# Shaping a minibinder against a PTS EIIA domain

Our target was a PTS EIIA type-2 domain-containing protein from Planctomycetota. The site was a patch of helices, strands and loops that mixed hydrophobic side chains with charged ones, many of them basic.

The target sequence: MNVLEVLNIDCVKVPLVAHDKRGVIGELVDALAASGAVADAEAVKHIVWQREAQRSTGIGEGLALPHGKSSAVKRIAMAIGKPAQPMEYESIDKKPVRLIVLLVSPPEAVSEHIQALGRVSRLMTNPEFREKLYSSQSADALYSLFRKAETAE

The starting binder, 66 residues long: MNAYQKYKKLMRRVMRTGIYTQKEAERLEQLLMKAVDEGIHEPGVTGDDYYEFGLKILELRMKLMQ

Every structure and outcome here was computed, and none was confirmed by experiment. Each step placed one or two binder mutations in the best design so far, which I'll call the incumbent.

## Glutamate 59 to valine, methionine 62 to tyrosine

We began on the binder's third helix. Its Glu59 formed a salt bridge with target Arg55 and lay against target Ile59 and Ile92, while its Met62 met target Glu61, Met124 and Thr125.

Together, the mutations seemed unfavorable to predicted binding and were dropped. The binder could not be placed reliably, so there were no contacts to explain why.

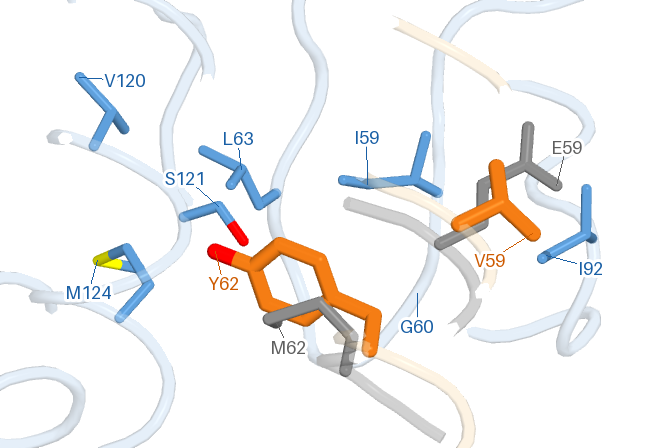
Glutamate 59 to valine and methionine 62 to tyrosine near target Ile59, Ile92 and Met124, with old side chains gray, new ones orange and target residues blue. Dashes in these pictures mark polar contacts in a single prediction; the text counts only contacts that most of the models share.

## Aspartate 37 to arginine, glutamate 52 to aspartate

Binder Asp37, on the second helix, grazed target Ser111. Binder Glu52, on the third, paired with target Arg51 and Arg55 and hydrogen-bonded to target His67.

These mutations probably made no difference to modelled binding, and the incumbent stayed. The arginine found no lasting partner. The aspartate still reached target Arg51 and His67, perhaps all that an acid here needed to do.

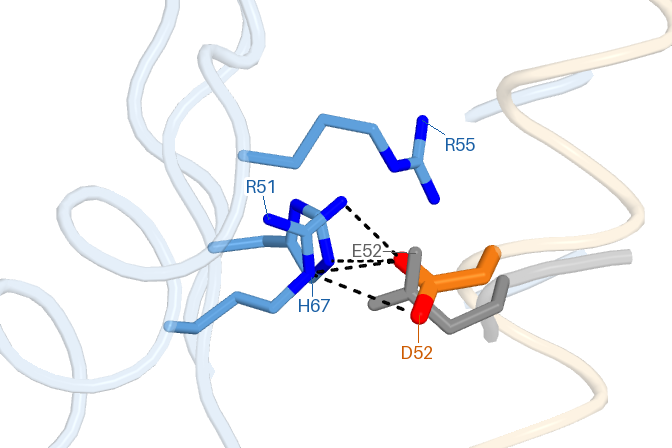
Glutamate 52 to aspartate, with target Arg51, Arg55 and His67.

## Tyrosine 51 to alanine, arginine 61 to glutamine

On the third helix, binder Tyr51 rested on target Lys69, Val110 and His113 and hydrogen-bonded to target Ser105. Binder Arg61 pressed against another positive residue, target Arg122.

What happened to predicted binding was that it stayed about level, and neither mutation was kept. Alanine hardly reached the target, while glutamine hydrogen-bonded to target Ser121. Either the ring was dispensable or the glutamine made up for its loss.

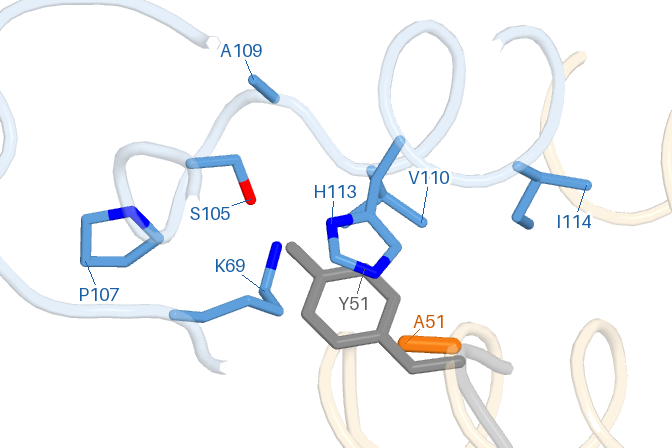
Tyrosine 51 to alanine, with target Lys69, Ser105, Val110 and His113.

## Glutamate 59 to glutamine, methionine 62 to tyrosine

This step again replaced the binder's acid beside target Arg55 and its methionine against target Met124.

The variant seemed, in prediction, to bind less strongly than the incumbent and was set aside. No trustworthy arrangement emerged. The tyrosine shared with the first step was a suspect, but both variants also lost the acid.

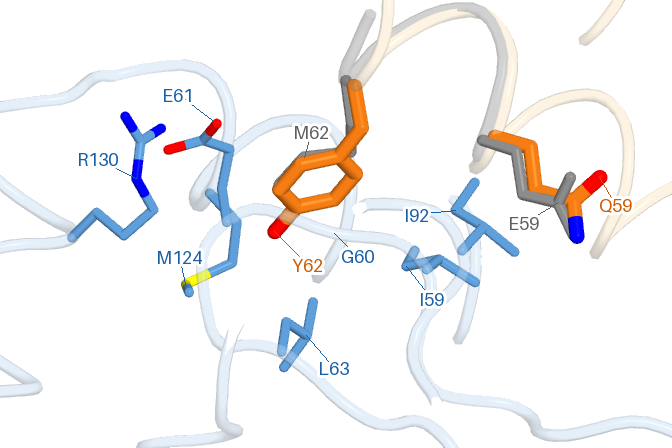
Glutamate 59 to glutamine and methionine 62 to tyrosine, near target Ile59, Glu61, Ile92 and Met124.

## Glycine 47 to glutamine

Binder Gly47, early in the third helix, only brushed target Val110.

Glutamine seemed favorable to computed binding and entered the incumbent. It settled against that valine, while binder Arg61 and Met65 gained contact with target Thr125 and Pro127, respectively. The benefit could have come from either end of the helix.

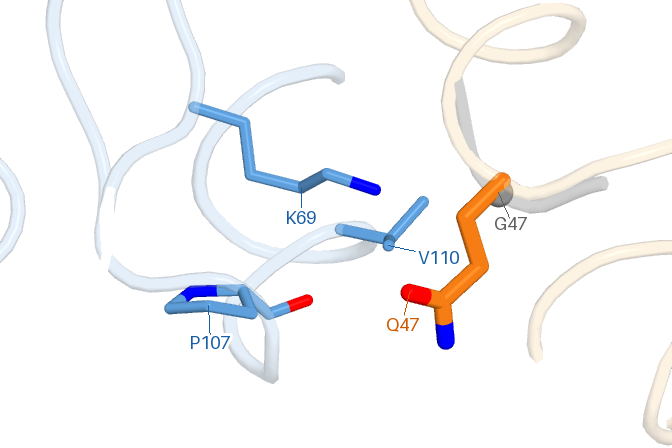
Glycine 47 to glutamine, with target Lys69, Pro107 and Val110.

## Glutamate 52 to tryptophan, glutamine 66 to histidine

Binder Glu52 held target Arg51, Arg55 and His67, and the binder's terminal Gln66 leaned on target Glu61.

This pair probably impaired binding, by a large predicted margin, and was rejected. Tryptophan covered the acid's former partners without its salt bridges or hydrogen bond, and histidine made no stable contact. Bulk was apparently a poor substitute for charge pairing, though the histidine may have contributed.

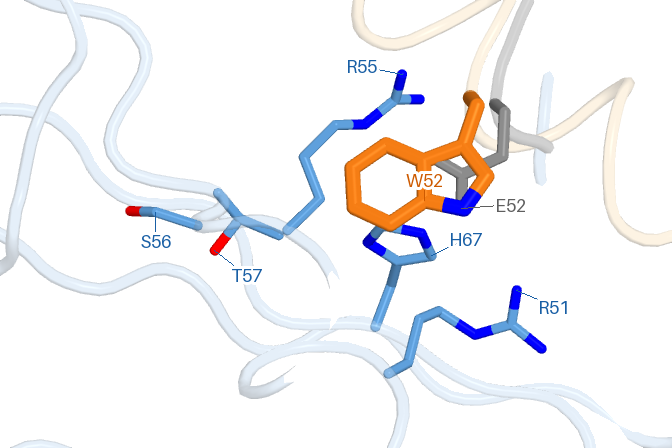
Glutamate 52 to tryptophan, with target Arg51, Arg55, Thr57 and His67.

## Proline 43 to glutamate

Binder Pro43 sat in a loop with no persistent target contact.

What happened to modelled binding was that it went down, so proline stayed. Glutamate found no partner either, but the binder's hydrogen bonds to target Ser105 and His67 disappeared. Proline's rigidity may have helped position the third helix.

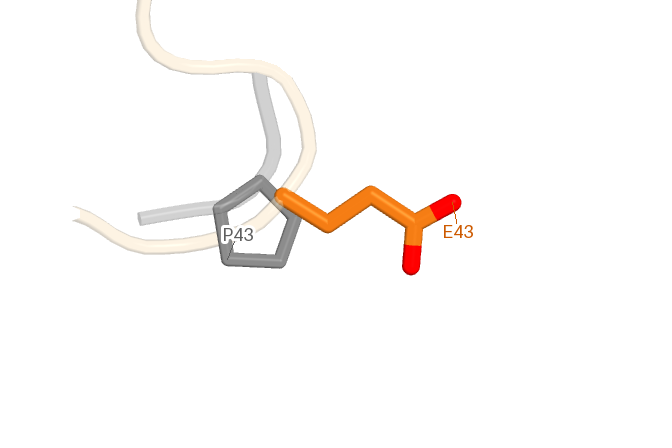
Proline 43 to glutamate, with no target residue near enough to draw.

## Tyrosine 51 to lysine, glutamate 59 to arginine

Binder Tyr51 still lay beside target Lys69, Val110 and His113, and binder Glu59 against target Ile59 and Ile92.

This variant was predicted to bind far less strongly than the incumbent and was discarded. Both new residues kept most of the old contacts, so the likelier trouble was added positive charge near the target's lysine and arginines.

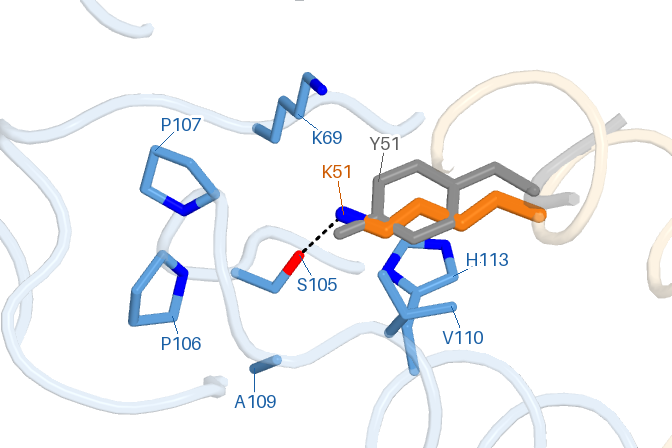
Tyrosine 51 to lysine, with target Lys69, Ser105, Val110 and His113.

## Glutamine 47 to valine

Binder Gln47 rested on target Val110.

Valine in its place seemed unfavorable to predicted binding, and glutamine remained. Valine touched both target Val110 and Lys69, but binder Arg61 lost target Thr125. The local contacts did not explain the decline; perhaps a beta-branched residue suited this turn of the helix poorly.

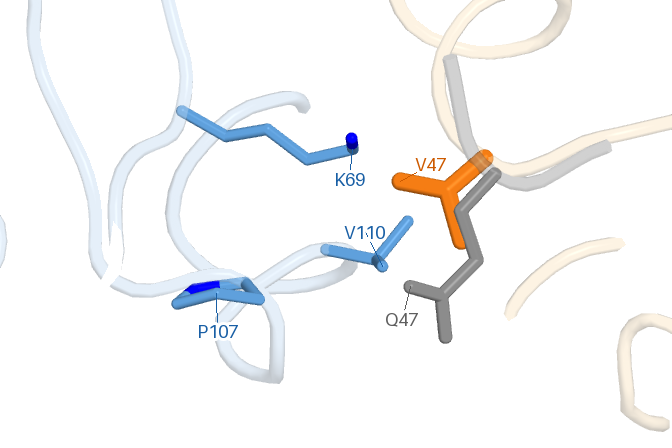
Glutamine 47 to valine, with target Lys69, Pro107 and Val110.

## Glycine 54 to phenylalanine, arginine 61 to glutamate

Midway along the third helix, binder Gly54 skimmed target Leu117. Binder Arg61 lay on target Ser121 and Thr125, near target Arg122.

The mutations probably impaired binding severely, according to the prediction, and were dropped. Phenylalanine met target Ile114, Leu117 and Gly118, but binder Leu32 and Val36 lost hydrophobic contacts, and glutamate formed no salt bridge. The ring may have crowded the second helix away, or the arginine's packing may have been missed.

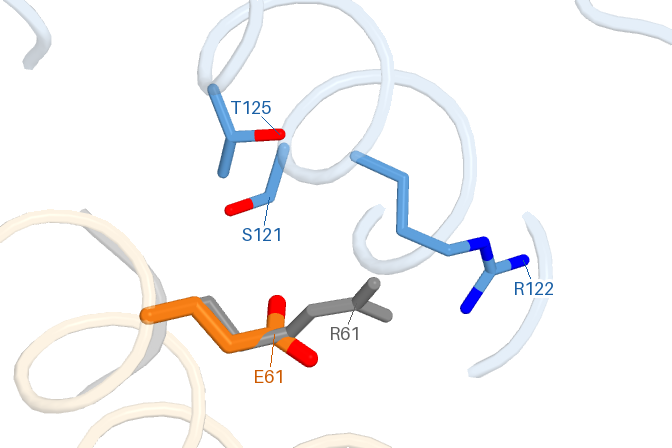
Arginine 61 to glutamate, with target Ser121, Arg122 and Thr125.

## Tyrosine 51 to isoleucine

Here binder Tyr51, which touched target Lys69, Ser105, Val110 and His113, was changed alone.

What happened to predicted binding was that it went up, and isoleucine joined the incumbent. Of those partners, it retained only target His113. The ring and its hydrogen bond were evidently unnecessary, and a smaller hydrophobic residue may have fitted more comfortably.

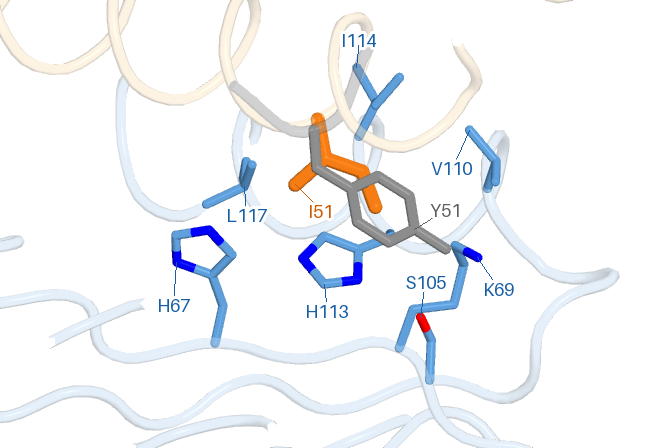
Tyrosine 51 to isoleucine, with target Lys69, Ser105, Val110 and His113.

## Isoleucine 51 to methionine

Binder Ile51 now leaned on target His113.

The methionine variant seemed, as modelled, to bind about as strongly as the incumbent, so isoleucine stayed. Methionine also reached target Lys69 and Val110, but the cost of ordering a flexible side chain may have offset that packing.

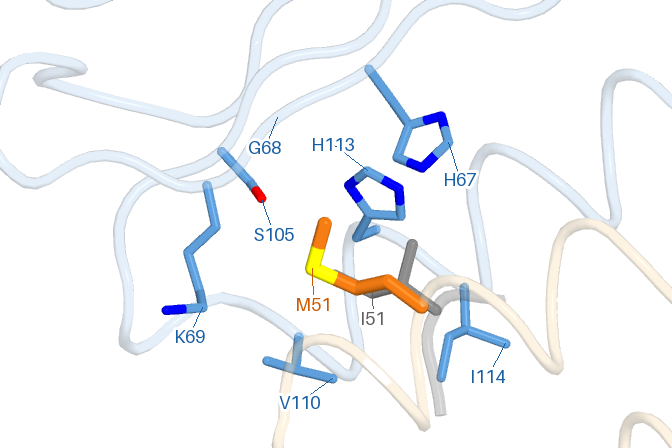
Isoleucine 51 to methionine, with target Lys69, Val110 and His113.

## Glutamine 47 to glycine, methionine 65 to leucine

Binder Gln47 touched target Val110, while binder Met65, at the helix's far end, scarcely reached target Pro127.

The combination seemed favorable to computed binding and was carried forward. Leucine nestled against target Glu61 and Thr125, whereas glycine made only glancing contacts. Since glutamine had earlier beaten glycine, leucine was the likelier contributor, but it was never tested alone.

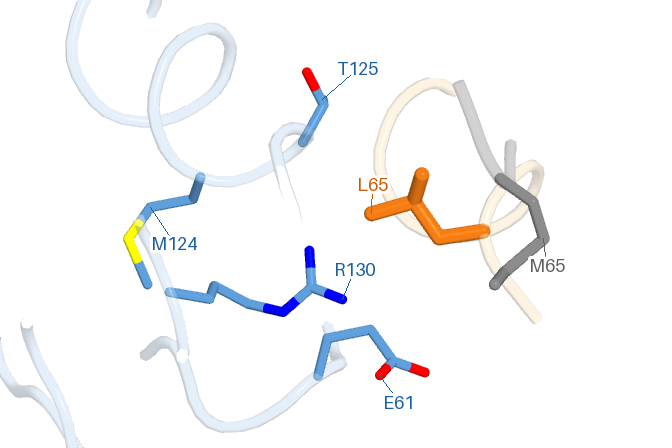
Methionine 65 to leucine near target Glu61, Met124 and Thr125, with the old binder overlaid on the new pose.

## Aspartate 37 to leucine, glutamate 52 to alanine

Binder Asp37 brushed target Ser111, and binder Glu52 bonded with target Arg51 and His67.

These mutations probably impaired binding, with a large computed loss, and neither was kept. Leucine only grazed the target, and alanine lost both partners. As with tryptophan, the result pointed to a need for the acid at binder position 52, although neither step isolated it.

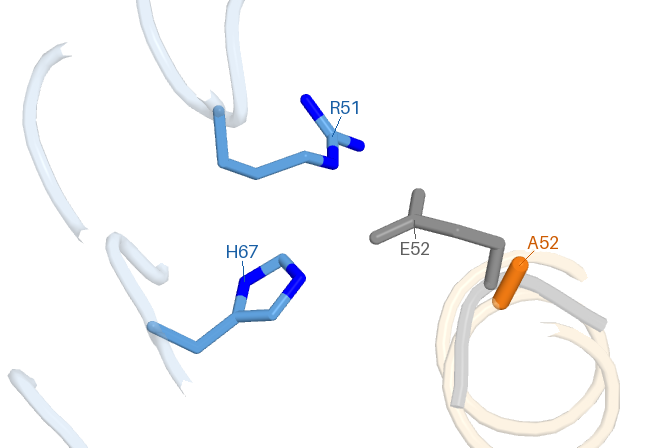
Glutamate 52 to alanine, with target Arg51 and His67.

## Methionine 33 to glutamine, leucine 55 to methionine

On the second helix, binder Met33 touched target Gln115. On the third, binder Leu55 met target Ile59, Leu65 and His67.

What happened to expected binding was that it rose, giving a new incumbent. Glutamine hydrogen-bonded to target Ser111 and the backbone of target Gln115, and lay against target Ile114. Methionine spanned target Thr57, Leu65, His67 and Leu117. Either the new bonds or the longer reach could have helped.

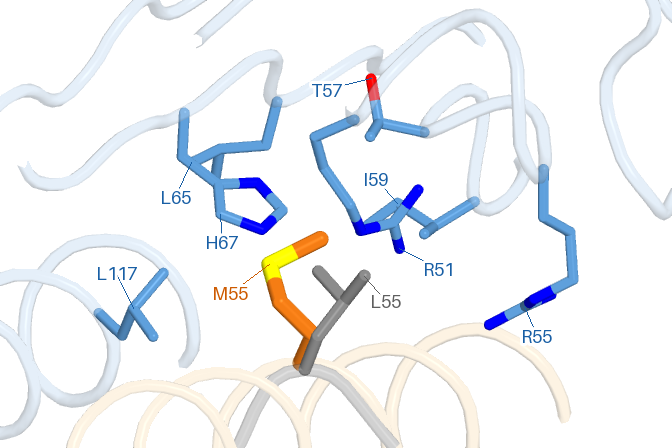
Leucine 55 to methionine, with target Thr57, Leu65, His67 and Leu117.

## Glycine 47 to valine, isoleucine 51 to histidine

Binder Gly47 skimmed target Lys69 and Val110, while binder Ile51 rested on target Lys69 and His113.

This variant seemed, in prediction, to bind less strongly than the incumbent and was dropped. Valine filled out glycine's light contacts, but histidine kept only target His113. Valine had fared poorly here before, and a polar ring may also have been a poor replacement for isoleucine.

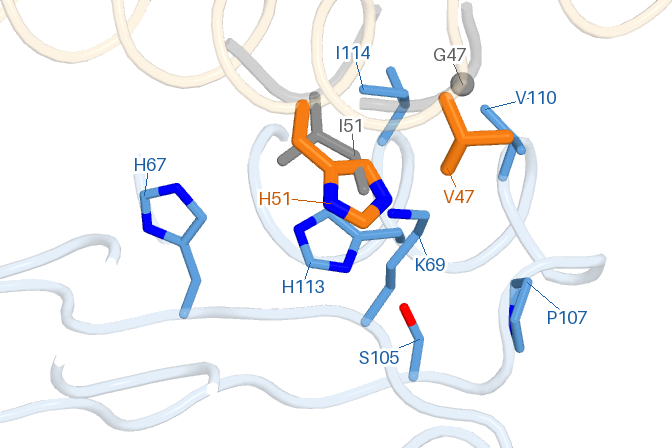
Glycine 47 to valine and isoleucine 51 to histidine, with target Lys69, Val110 and His113.

## Glutamine 33 to isoleucine, leucine 58 to valine

Binder Gln33 hydrogen-bonded to target Ser111 and Gln115. Binder Leu58, on the third helix, touched target Ile59 and Ser121.

Placed in the incumbent, the pair seemed favorable to modelled binding, and both were kept. Isoleucine lay against target Ile114 and Gln115, valine added target Leu117, and binder Arg61 hydrogen-bonded to the backbone of target Gly118. A snugger fit may have outweighed the lost hydrogen bonds, though the mutations' shares could not be separated.

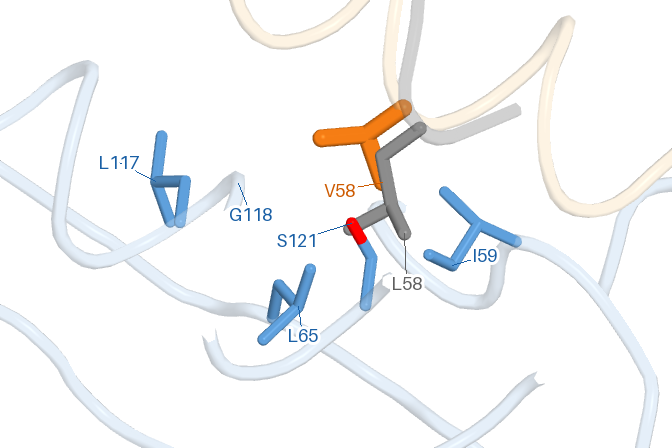
Leucine 58 to valine, with target Ile59, Leu117 and Ser121.

## Glutamate 29 to aspartate, valine 58 to lysine

Binder Glu29, on the second helix, formed a salt bridge with target Arg122. Binder Val58 sat among target Ile59, Leu117 and Ser121.

These mutations probably impaired binding, with a steep predicted drop, and were rejected. The binder docked differently, leaving aspartate without a partner and lysine against target Ile59 and Ile92. Shortening the acid, putting charge in a largely hydrophobic spot, or both may have displaced it.

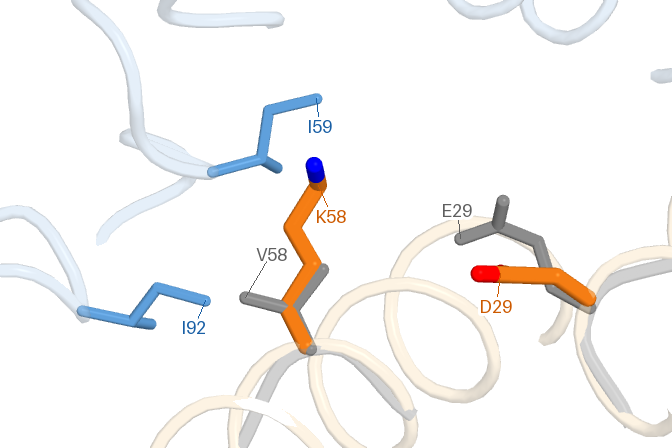
Glutamate 29 to aspartate and valine 58 to lysine, with target Ile59 and Ile92 and the old binder overlaid on the new pose.

## What this target wanted

The best design emerged from the seventeenth step and was predicted to bind far better than the start. Its net mutations were methionine 33 to isoleucine, tyrosine 51 to isoleucine, leucine 55 to methionine, leucine 58 to valine and methionine 65 to leucine.

Its sequence: MNAYQKYKKLMRRVMRTGIYTQKEAERLEQLLIKAVDEGIHEPGVTGDDYIEFGMKIVELRMKLLQ

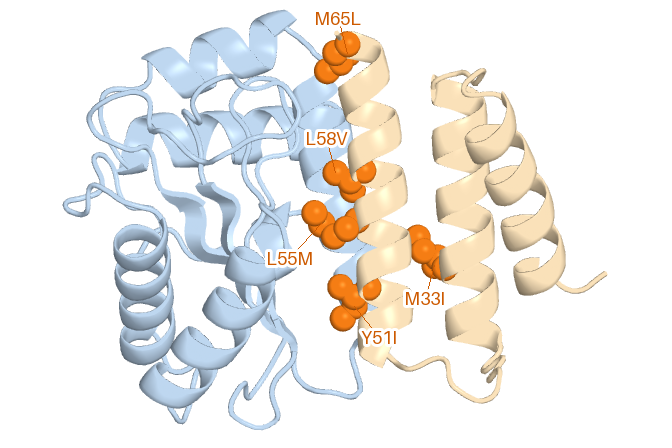
The final complex, with the target pale blue, the binder pale orange and side chains that differ from the start as orange spheres.

The predictions favored two binder helices presenting nonaromatic, hydrophobic side chains. On the second helix, Leu32, Ile33 and Val36 covered the target around its Val110 and Ile114. The third did best with isoleucine or methionine at 51 against target His113, its Met55 and Val58 around target Leu117, and its Met62 and Leu65 beside target Glu61. Several of these choices were tested only in pairs.

Around that core, the favored design offered acids to basic partners: binder Glu29 to target Arg122, binder Asp48 to target Lys69, binder Glu59 to target Arg55 and, best supported, binder Glu52 to target Arg51, where aspartate also served.

The predictions argued against glutamate for the binder's loop Pro43 and valine at its position 47. With less certainty about individual mutations, they also disfavored binders that lost the acid at 52, carried aromatic bulk at 54 or 62, or brought positive charge to 51, 58 or 59.